The target is a DUF4037 domain-containing protein from an unclassified Ktedonobacter.

Target sequence: MIHQWQQQAHLYPDALSVAVINRHALIDHFWRWEMLLHRQQNLMLLYHTFSQVQMKVLHVLLGINHVYFFGFKWLDVVEHRLSIAPAGLSDRLRQVYQTEPVAGAQQLAALVEETYDLVEQHVPGVDVDRLRRIFRYRRPSWEQSPPV

Starting nanobody, numbered sequentially: DVQLVESGGGLVQPGGSLRLSCAASGRTFRYYSMGWFRQAPGKAREFVVAIDTDGRTEDAVSLEGRFTISRDNAKNTVYLQINSLRPEDTAVYYCASLILWFSDGVYRPPYWLYWGQGTLVTVSS

Backbone model:
Amino acid sequence: MIHQWQQQAHLYPDALSVAVINRHALIDHFWRWEMLLHRQQNLMLLYHTFSQVQMKVLHVLLGINHVYFFGFKWLDVVEHRLSIAPAGLSDRLRQVYQTEPVAGAQQLAALVEETYDLVEQHVPGVDVDRLRRIFRYRRPSWEQSPPV
Amino acid sequence: DVQLVESGGGLVQPGGSLRLSCAASGRTFRYYSMGWFRQAPGKAREFVVAIDTDGRTEDAVSLEGRFTISRDNAKNTVYLQINSLRPEDTAVYYCASLILWFSDGVYRPPYWLYWGQGTLVTVSS
């Protein structure tokens, strides 16, 4: 019985990869980063948003690589198993928080776009064009900007 | 990351025209917004014009539409057409790229990810 669940924990079918990616790949709240930074000056909610986006990127990469997620305490170990991933992933994830917030947002957006490229290349059952359109949503030009 | 190389700068007479090119390499060009900035001697770097991934443009109002940006995704190249050149247009022109279009922030140099080395445009009086 324990041997059987251990064997099942090692299996990761292609259909599960598609399901995991479809569950986690939608990023529809990142466009708020500008408002959170400049208008509201709410760094806590800004970095919470960054963390949520990074977790979606991680779950998608796990899906591409057929790796189960067993919790945050295994993150460093799991990253060694991400053979299909953006170059310099670990350093780039840290750098998002170690730089000026606008530069961090741009760097995180680059990781998202590269992750969508990898989905497009490796997982044909996912509508990547839709994901990019939603991620790239910009506020209409008639909305006011936050104060400088 | 993206590497940007400008070309086409030089000496021109007032009233003339010039086309600058910016060749991009590295990551997929079609996902980056592109822009041009300029820096006259002793001045801060200032926004000229930008183009997003869908071809929509934003330009500095003070330049009176004399600067037109275009992009060729097949060649990974962005262009700056400068018409009716004036002596005050003398500057080093920089190509830059970003991903997040920040409508009120595209004019701010610190928000841009990657920069070229620049190409000098000199307009003699």

Every structure and binding effect described here is predicted by computer rather than measured.

## Mutant 1

Binder R56 makes no steady contact, while L100 in CDR3 packs against target F30, W33, A105, Q106 and A109. Do R56W and L100M reduce binding?

Yes, they are predicted to reduce it, so the parent sequence stays. No reliable pose emerges. Methionine may fit leucine's largely hydrophobic site poorly, but either swap could be responsible.

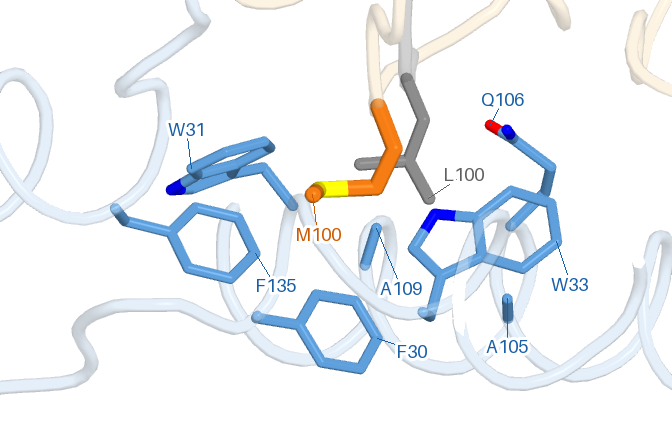
L100M near target F30, W33 and A109, with the old side chain gray, the new one orange and target residues blue. These views use one predicted model apiece and draw its polar contacts as dashes; the description keeps to bonds found in a majority of the models.

## Mutant 2

Binder I99 rests on target A109 and A110, while R56 and P110 lack steady contacts. How do R56N, I99V and P110G rate: helpful, harmful or neutral?

Neutral, by prediction, and none is kept. Valine preserves the packing and a backbone hydrogen bond to target Q106, suggesting that isoleucine's extra carbon is dispensable. The other new residues stay unengaged.

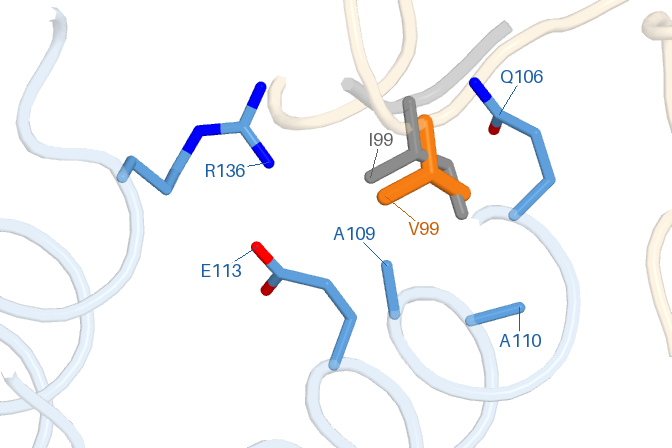
I99V beside target Q106, A109 and A110.

## Mutant 3

Binder Y31 in CDR1 hydrogen-bonds to target R132, and Y111 in CDR3 to target H38 and Q106. If Y31H and Y111V were made, would binding suffer?

Yes, predicted binding would suffer, and both are dropped. Without a dependable pose, neither tyrosine's loss can be singled out.

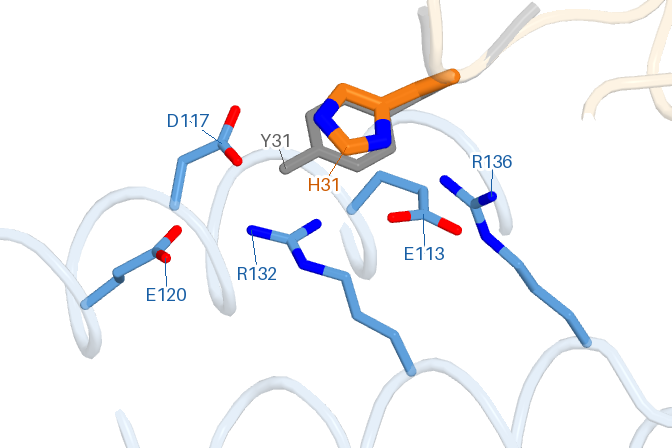
Y31H on the parent's pose, near target R132 and R136.

## Mutant 4

Binder S103 in CDR3 has no steady contact. Does S103K reduce binding?

Yes, modelled binding falls, and serine stays. The pose becomes uncertain, and no lost contact explains why. A long, charged side chain may not suit this part of the loop.

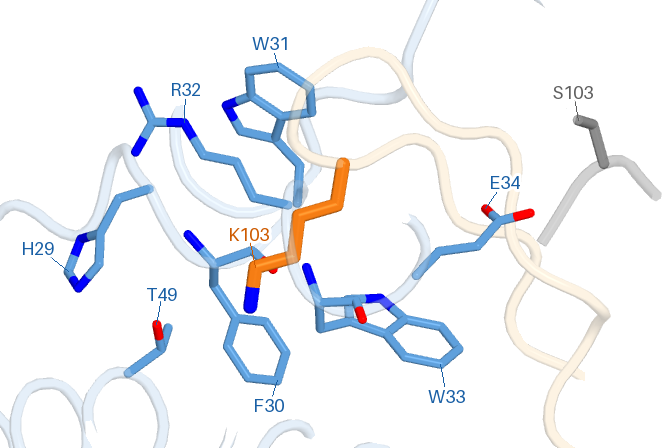
S103K on the parent's pose, near target W33 and E34.

## Mutant 5

Besides its hydrogen bond, binder Y31 packs against target R132 and R136. Does Y31K help, hurt or make no difference?

It hurts predicted binding and is discarded. No convincing pose forms. Lysine may fail to replace the ring's packing, though the cause remains unclear.

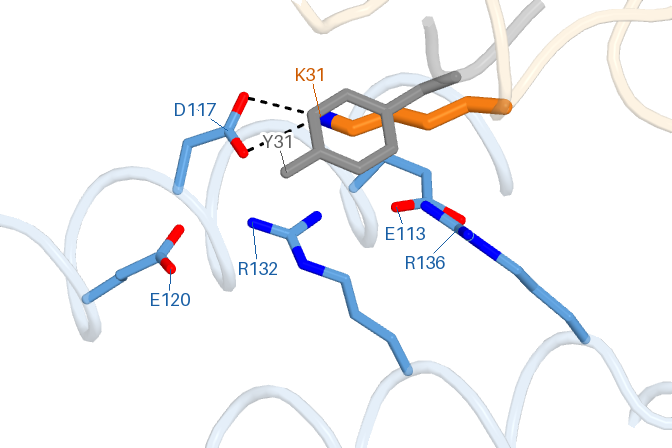
Y31K near target D117, R132 and R136.

## Mutant 6

Binder Y111 lies against target H38 and V102. If Y111N were made, would binding suffer?

No, it is expected to hold steady, and the parent sequence stands. Asparagine keeps only the contact with target V102, so the ring and its hydrogen bonds appear dispensable.

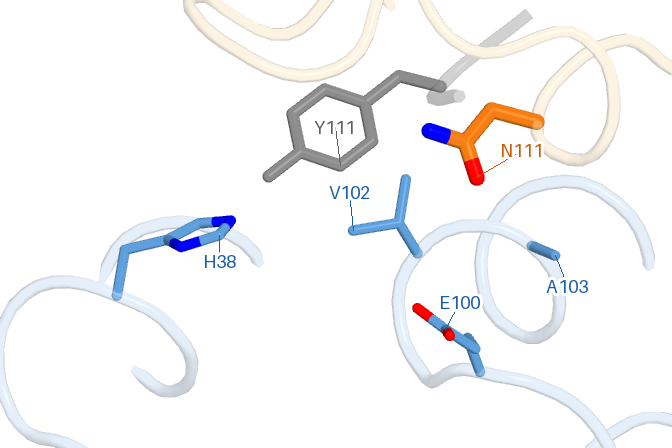
Y111N near target H38 and V102.

## Mutant 7

Binder Y31 still leans on target R132 and R136. Does Y31V reduce binding?

No, it increases predicted binding, and this mutant becomes the parent sequence. Valine packs on target E113, and its backbone hydrogen-bonds to target R136. Binder T28 gains a hydrogen bond to target D117, and binder R30 a salt bridge to target D129. The smaller side chain may let CDR1 settle differently.

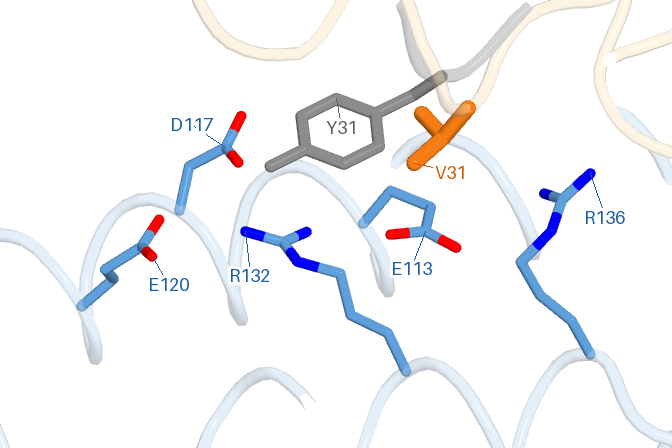
Y31V among target E113, R132 and R136.

## Mutant 8

Binder P110 only grazes target A103. Is P110S helpful, harmful or neutral?

Neutral in the model, so proline remains. Serine just brushes target E100, and such marginal contact probably contributes little.

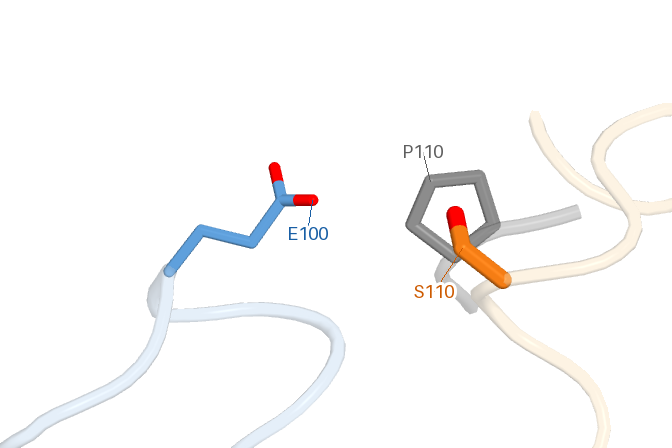
P110S near target E100.

## Mutant 9

Binder R30 pairs with target D129, and binder L100 nestles against target F30 and W33. If R30P and L100F were made, would binding suffer?

Yes, predicted binding would suffer badly, and neither is kept. No trustworthy pose results. Proline removes the charge and restricts the backbone, while phenylalanine may crowd leucine's site. Either could be the cause.

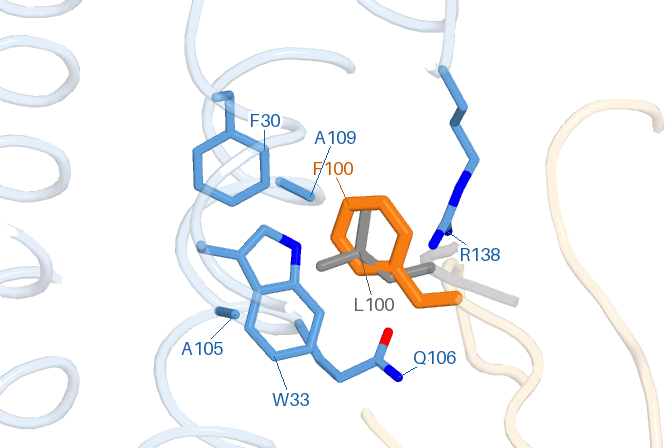
L100F near target F30, W33 and A109.

## Mutant 10

Binder L113 packs on target Q106, and binder R30 retains its salt bridge. Do R30V and L113E reduce binding?

Yes, computed binding drops sharply, and both are rejected. The pose is again unresolved. Losing the salt bridge or putting charge at a packing position could explain it.

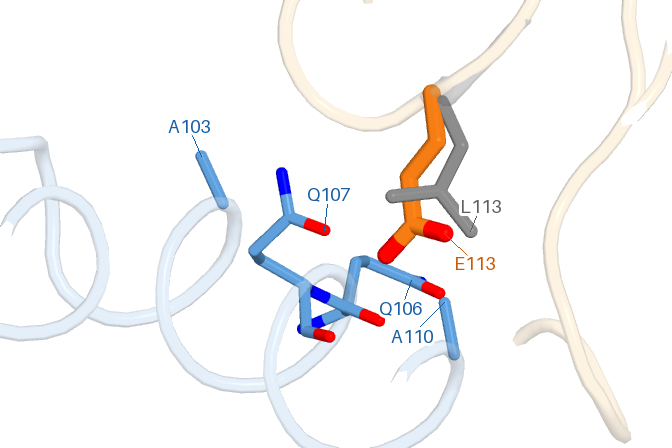
L113E on the parent's pose, near target Q106 and Q107.

## Mutant 11

Binder V31 touches target E113 and R136, I99 covers target A109, A110 and E113, and P110 skims target A103. Do V31R, I99V and P110S help, hurt or change nothing?

They help predicted binding, and all carry forward. Binder R31 forms salt bridges with target D117 and E120, despite lying near positive target R132, while binder R30 loses its bridge. V99 adds a backbone hydrogen bond to target R136, and S110 hardly engages.

Arginine's broad charged group plausibly suits these acidic residues in a way that lysine did not earlier. The background differs, however, and its contribution is not isolated.

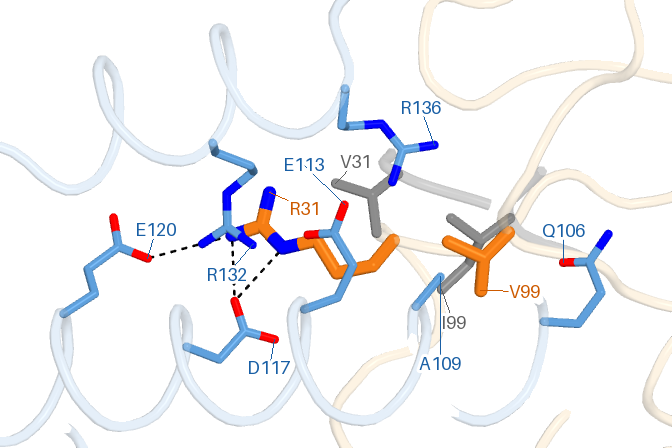
V31R and I99V near target D117, E120, A109 and R136.

## Mutant 12

Binder G105 makes no steady contact, and Y111 hydrogen-bonds through its backbone to target Q106. If G105F and Y111T were made, would binding suffer?

No, modelled binding would actually improve, and both join the parent sequence. Binder F105 packs against target E34, L37, H38 and V102, while T111 touches target V102. Binder D52 also gains a salt bridge to target R138. The added ring likely covers exposed helix surface, though the swaps share the credit.

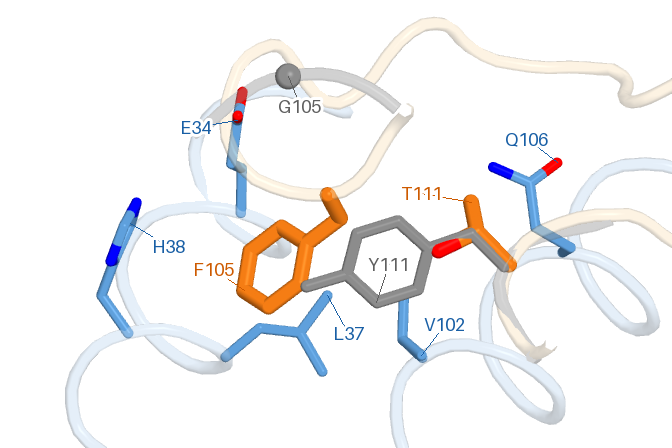
G105F and Y111T near target L37, H38 and V102, with the old binder laid onto the new pose.

## Mutant 13

Binder D52 in CDR2 now pairs with target R138. Does D52Y reduce binding?

Yes, it greatly reduces predicted binding, so aspartate stays. Tyrosine finds no steady partner, and binder F102 loses some packing. The charge pair may help position the neighbouring CDR3 loop.

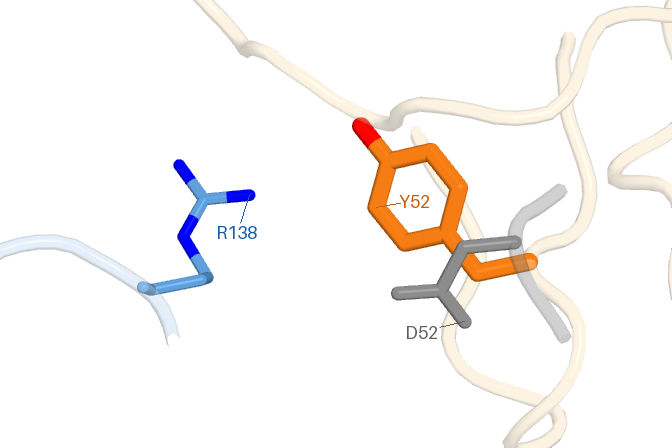
D52Y near target R138.

## Mutant 14

Binder F102 sits among target F30, W33, E34, L37, V102 and A105. How does F102R rate: helpful, harmful or neutral?

Very harmful, by prediction, and it is dropped. Arginine forms a salt bridge with target E34 but abandons much of the packing and approaches positive target R138. The new charge pair apparently cannot replace hydrophobic burial.

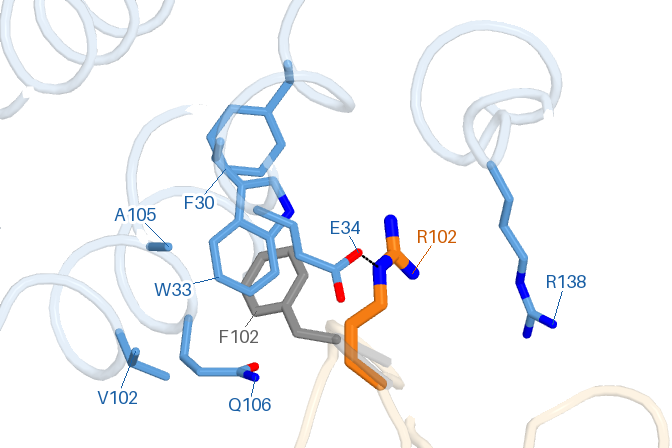
F102R near target W33, E34 and R138.

## Mutant 15

Binder L98 scarcely reaches target Q106. If L98A were made, would binding suffer?

No, binding is predicted to improve, and alanine carries forward. It also makes little contact. Binder S110 gains packing on target E100 and T111 a backbone hydrogen bond to target Q106, although binder R31 loses its bridge to target E120. The benefit is probably indirect, perhaps through CDR3's shape.

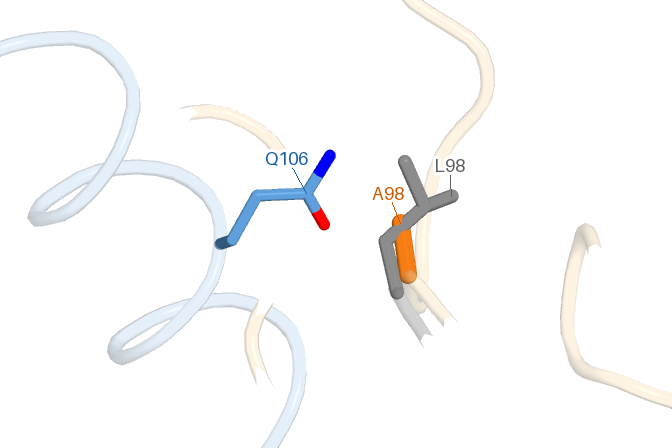
L98A near target Q106.

## Mutant 16

Binder R31 pairs with target D117, and binder F102 packs against target F30, L37 and their neighbours. Do R31Y and F102V reduce binding?

Yes, expected binding falls steeply, and neither is adopted. Tyrosine cannot keep the salt bridge, valine reaches only target W33 and V102, and binder D52 loses target R138. Both lost charge pairing and reduced packing may contribute.

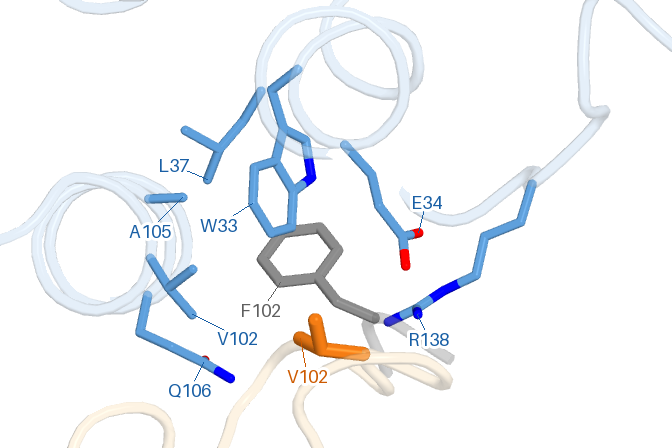
F102V near target W33, L37 and V102.

## Mutant 17

Binder F102 still occupies the patch around target F30, L37 and V102. Does F102K help, hurt or make no difference?

It hurts predicted binding severely, and phenylalanine stays. Lysine contacts only target E34, forming a salt bridge, and binder D52 again loses its partner. As with arginine, charge seems a poor substitute for the ring.

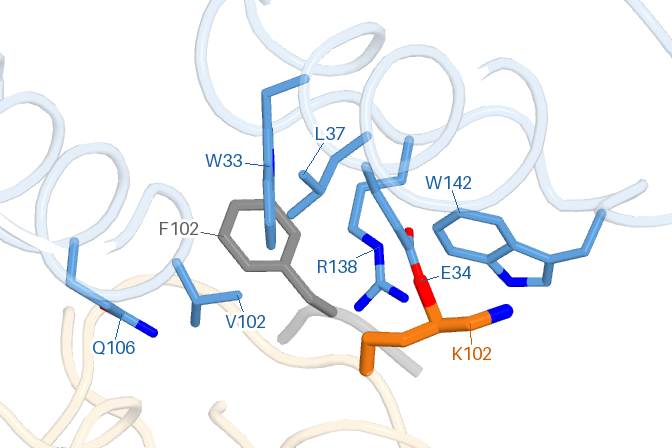
F102K near target W33, E34 and L37.

## Mutant 18

Binder S33 has no steady contact, R56 lies near like-charged target R138, and the S103 backbone hydrogen-bonds to target E34. If S33D, R56N and S103K were made, would binding suffer?

Yes, computed binding would suffer greatly, and all are rejected. Binder D33 pairs with target R139, N56 touches target E143, and K103 touches target W142. Binder D52 loses its bridge, suggesting a shift toward the target's tail. S103K was unfavorable alone earlier, but the others may contribute.

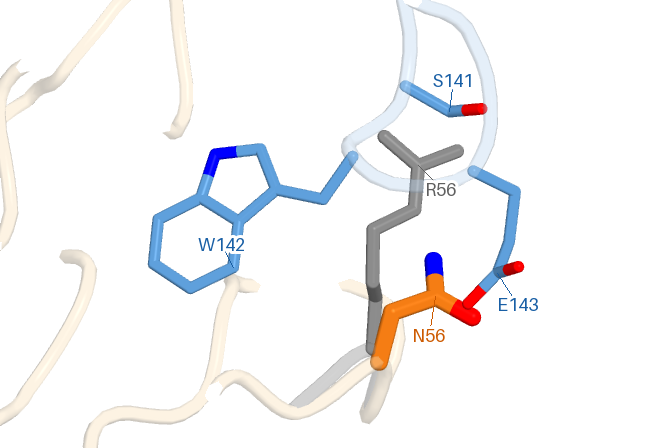
R56N near target W142 and E143, with the old binder laid onto the new pose.

## What the target wants

Mutant 15 is the overall best, carrying Y31R, L98A, I99V, G105F, P110S and Y111T. Its predicted binding is far better than the starting nanobody's, with moderate confidence in the interface.

Final sequence: DVQLVESGGGLVQPGGSLRLSCAASGRTFRRYSMGWFRQAPGKAREFVVAIDTDGRTEDAVSLEGRFTISRDNAKNTVYLQINSLRPEDTAVYYCASAVLWFSDFVYRPSTWLYWGQGTLVTVSS

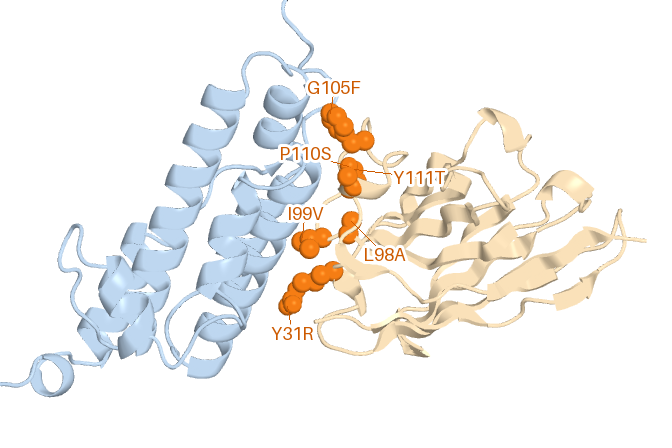
The final complex, with the target pale blue, the binder pale orange and changed side chains as orange spheres.

The predictions favor a hydrophobic CDR3 lying against the target's helices. Binder L100 and F102 cover the patch around target F30, and binder F105 extends the packing to target L37, H38 and V102. Binder V99 rests on target A109 and A110, while backbone hydrogen bonds engage target Q106 and E34.

Around this core, they favor arginine at binder position 31 facing target D117, aspartate at 52 facing target R138, and a small residue at 98. Positions 110 and 111 are more tolerant.

They disfavor positive charge at binder position 102, lysine at 31 or 103, and tyrosine at 52. Replacing binder L100 or L113 also looks risky, although those swaps appear only in combination with others.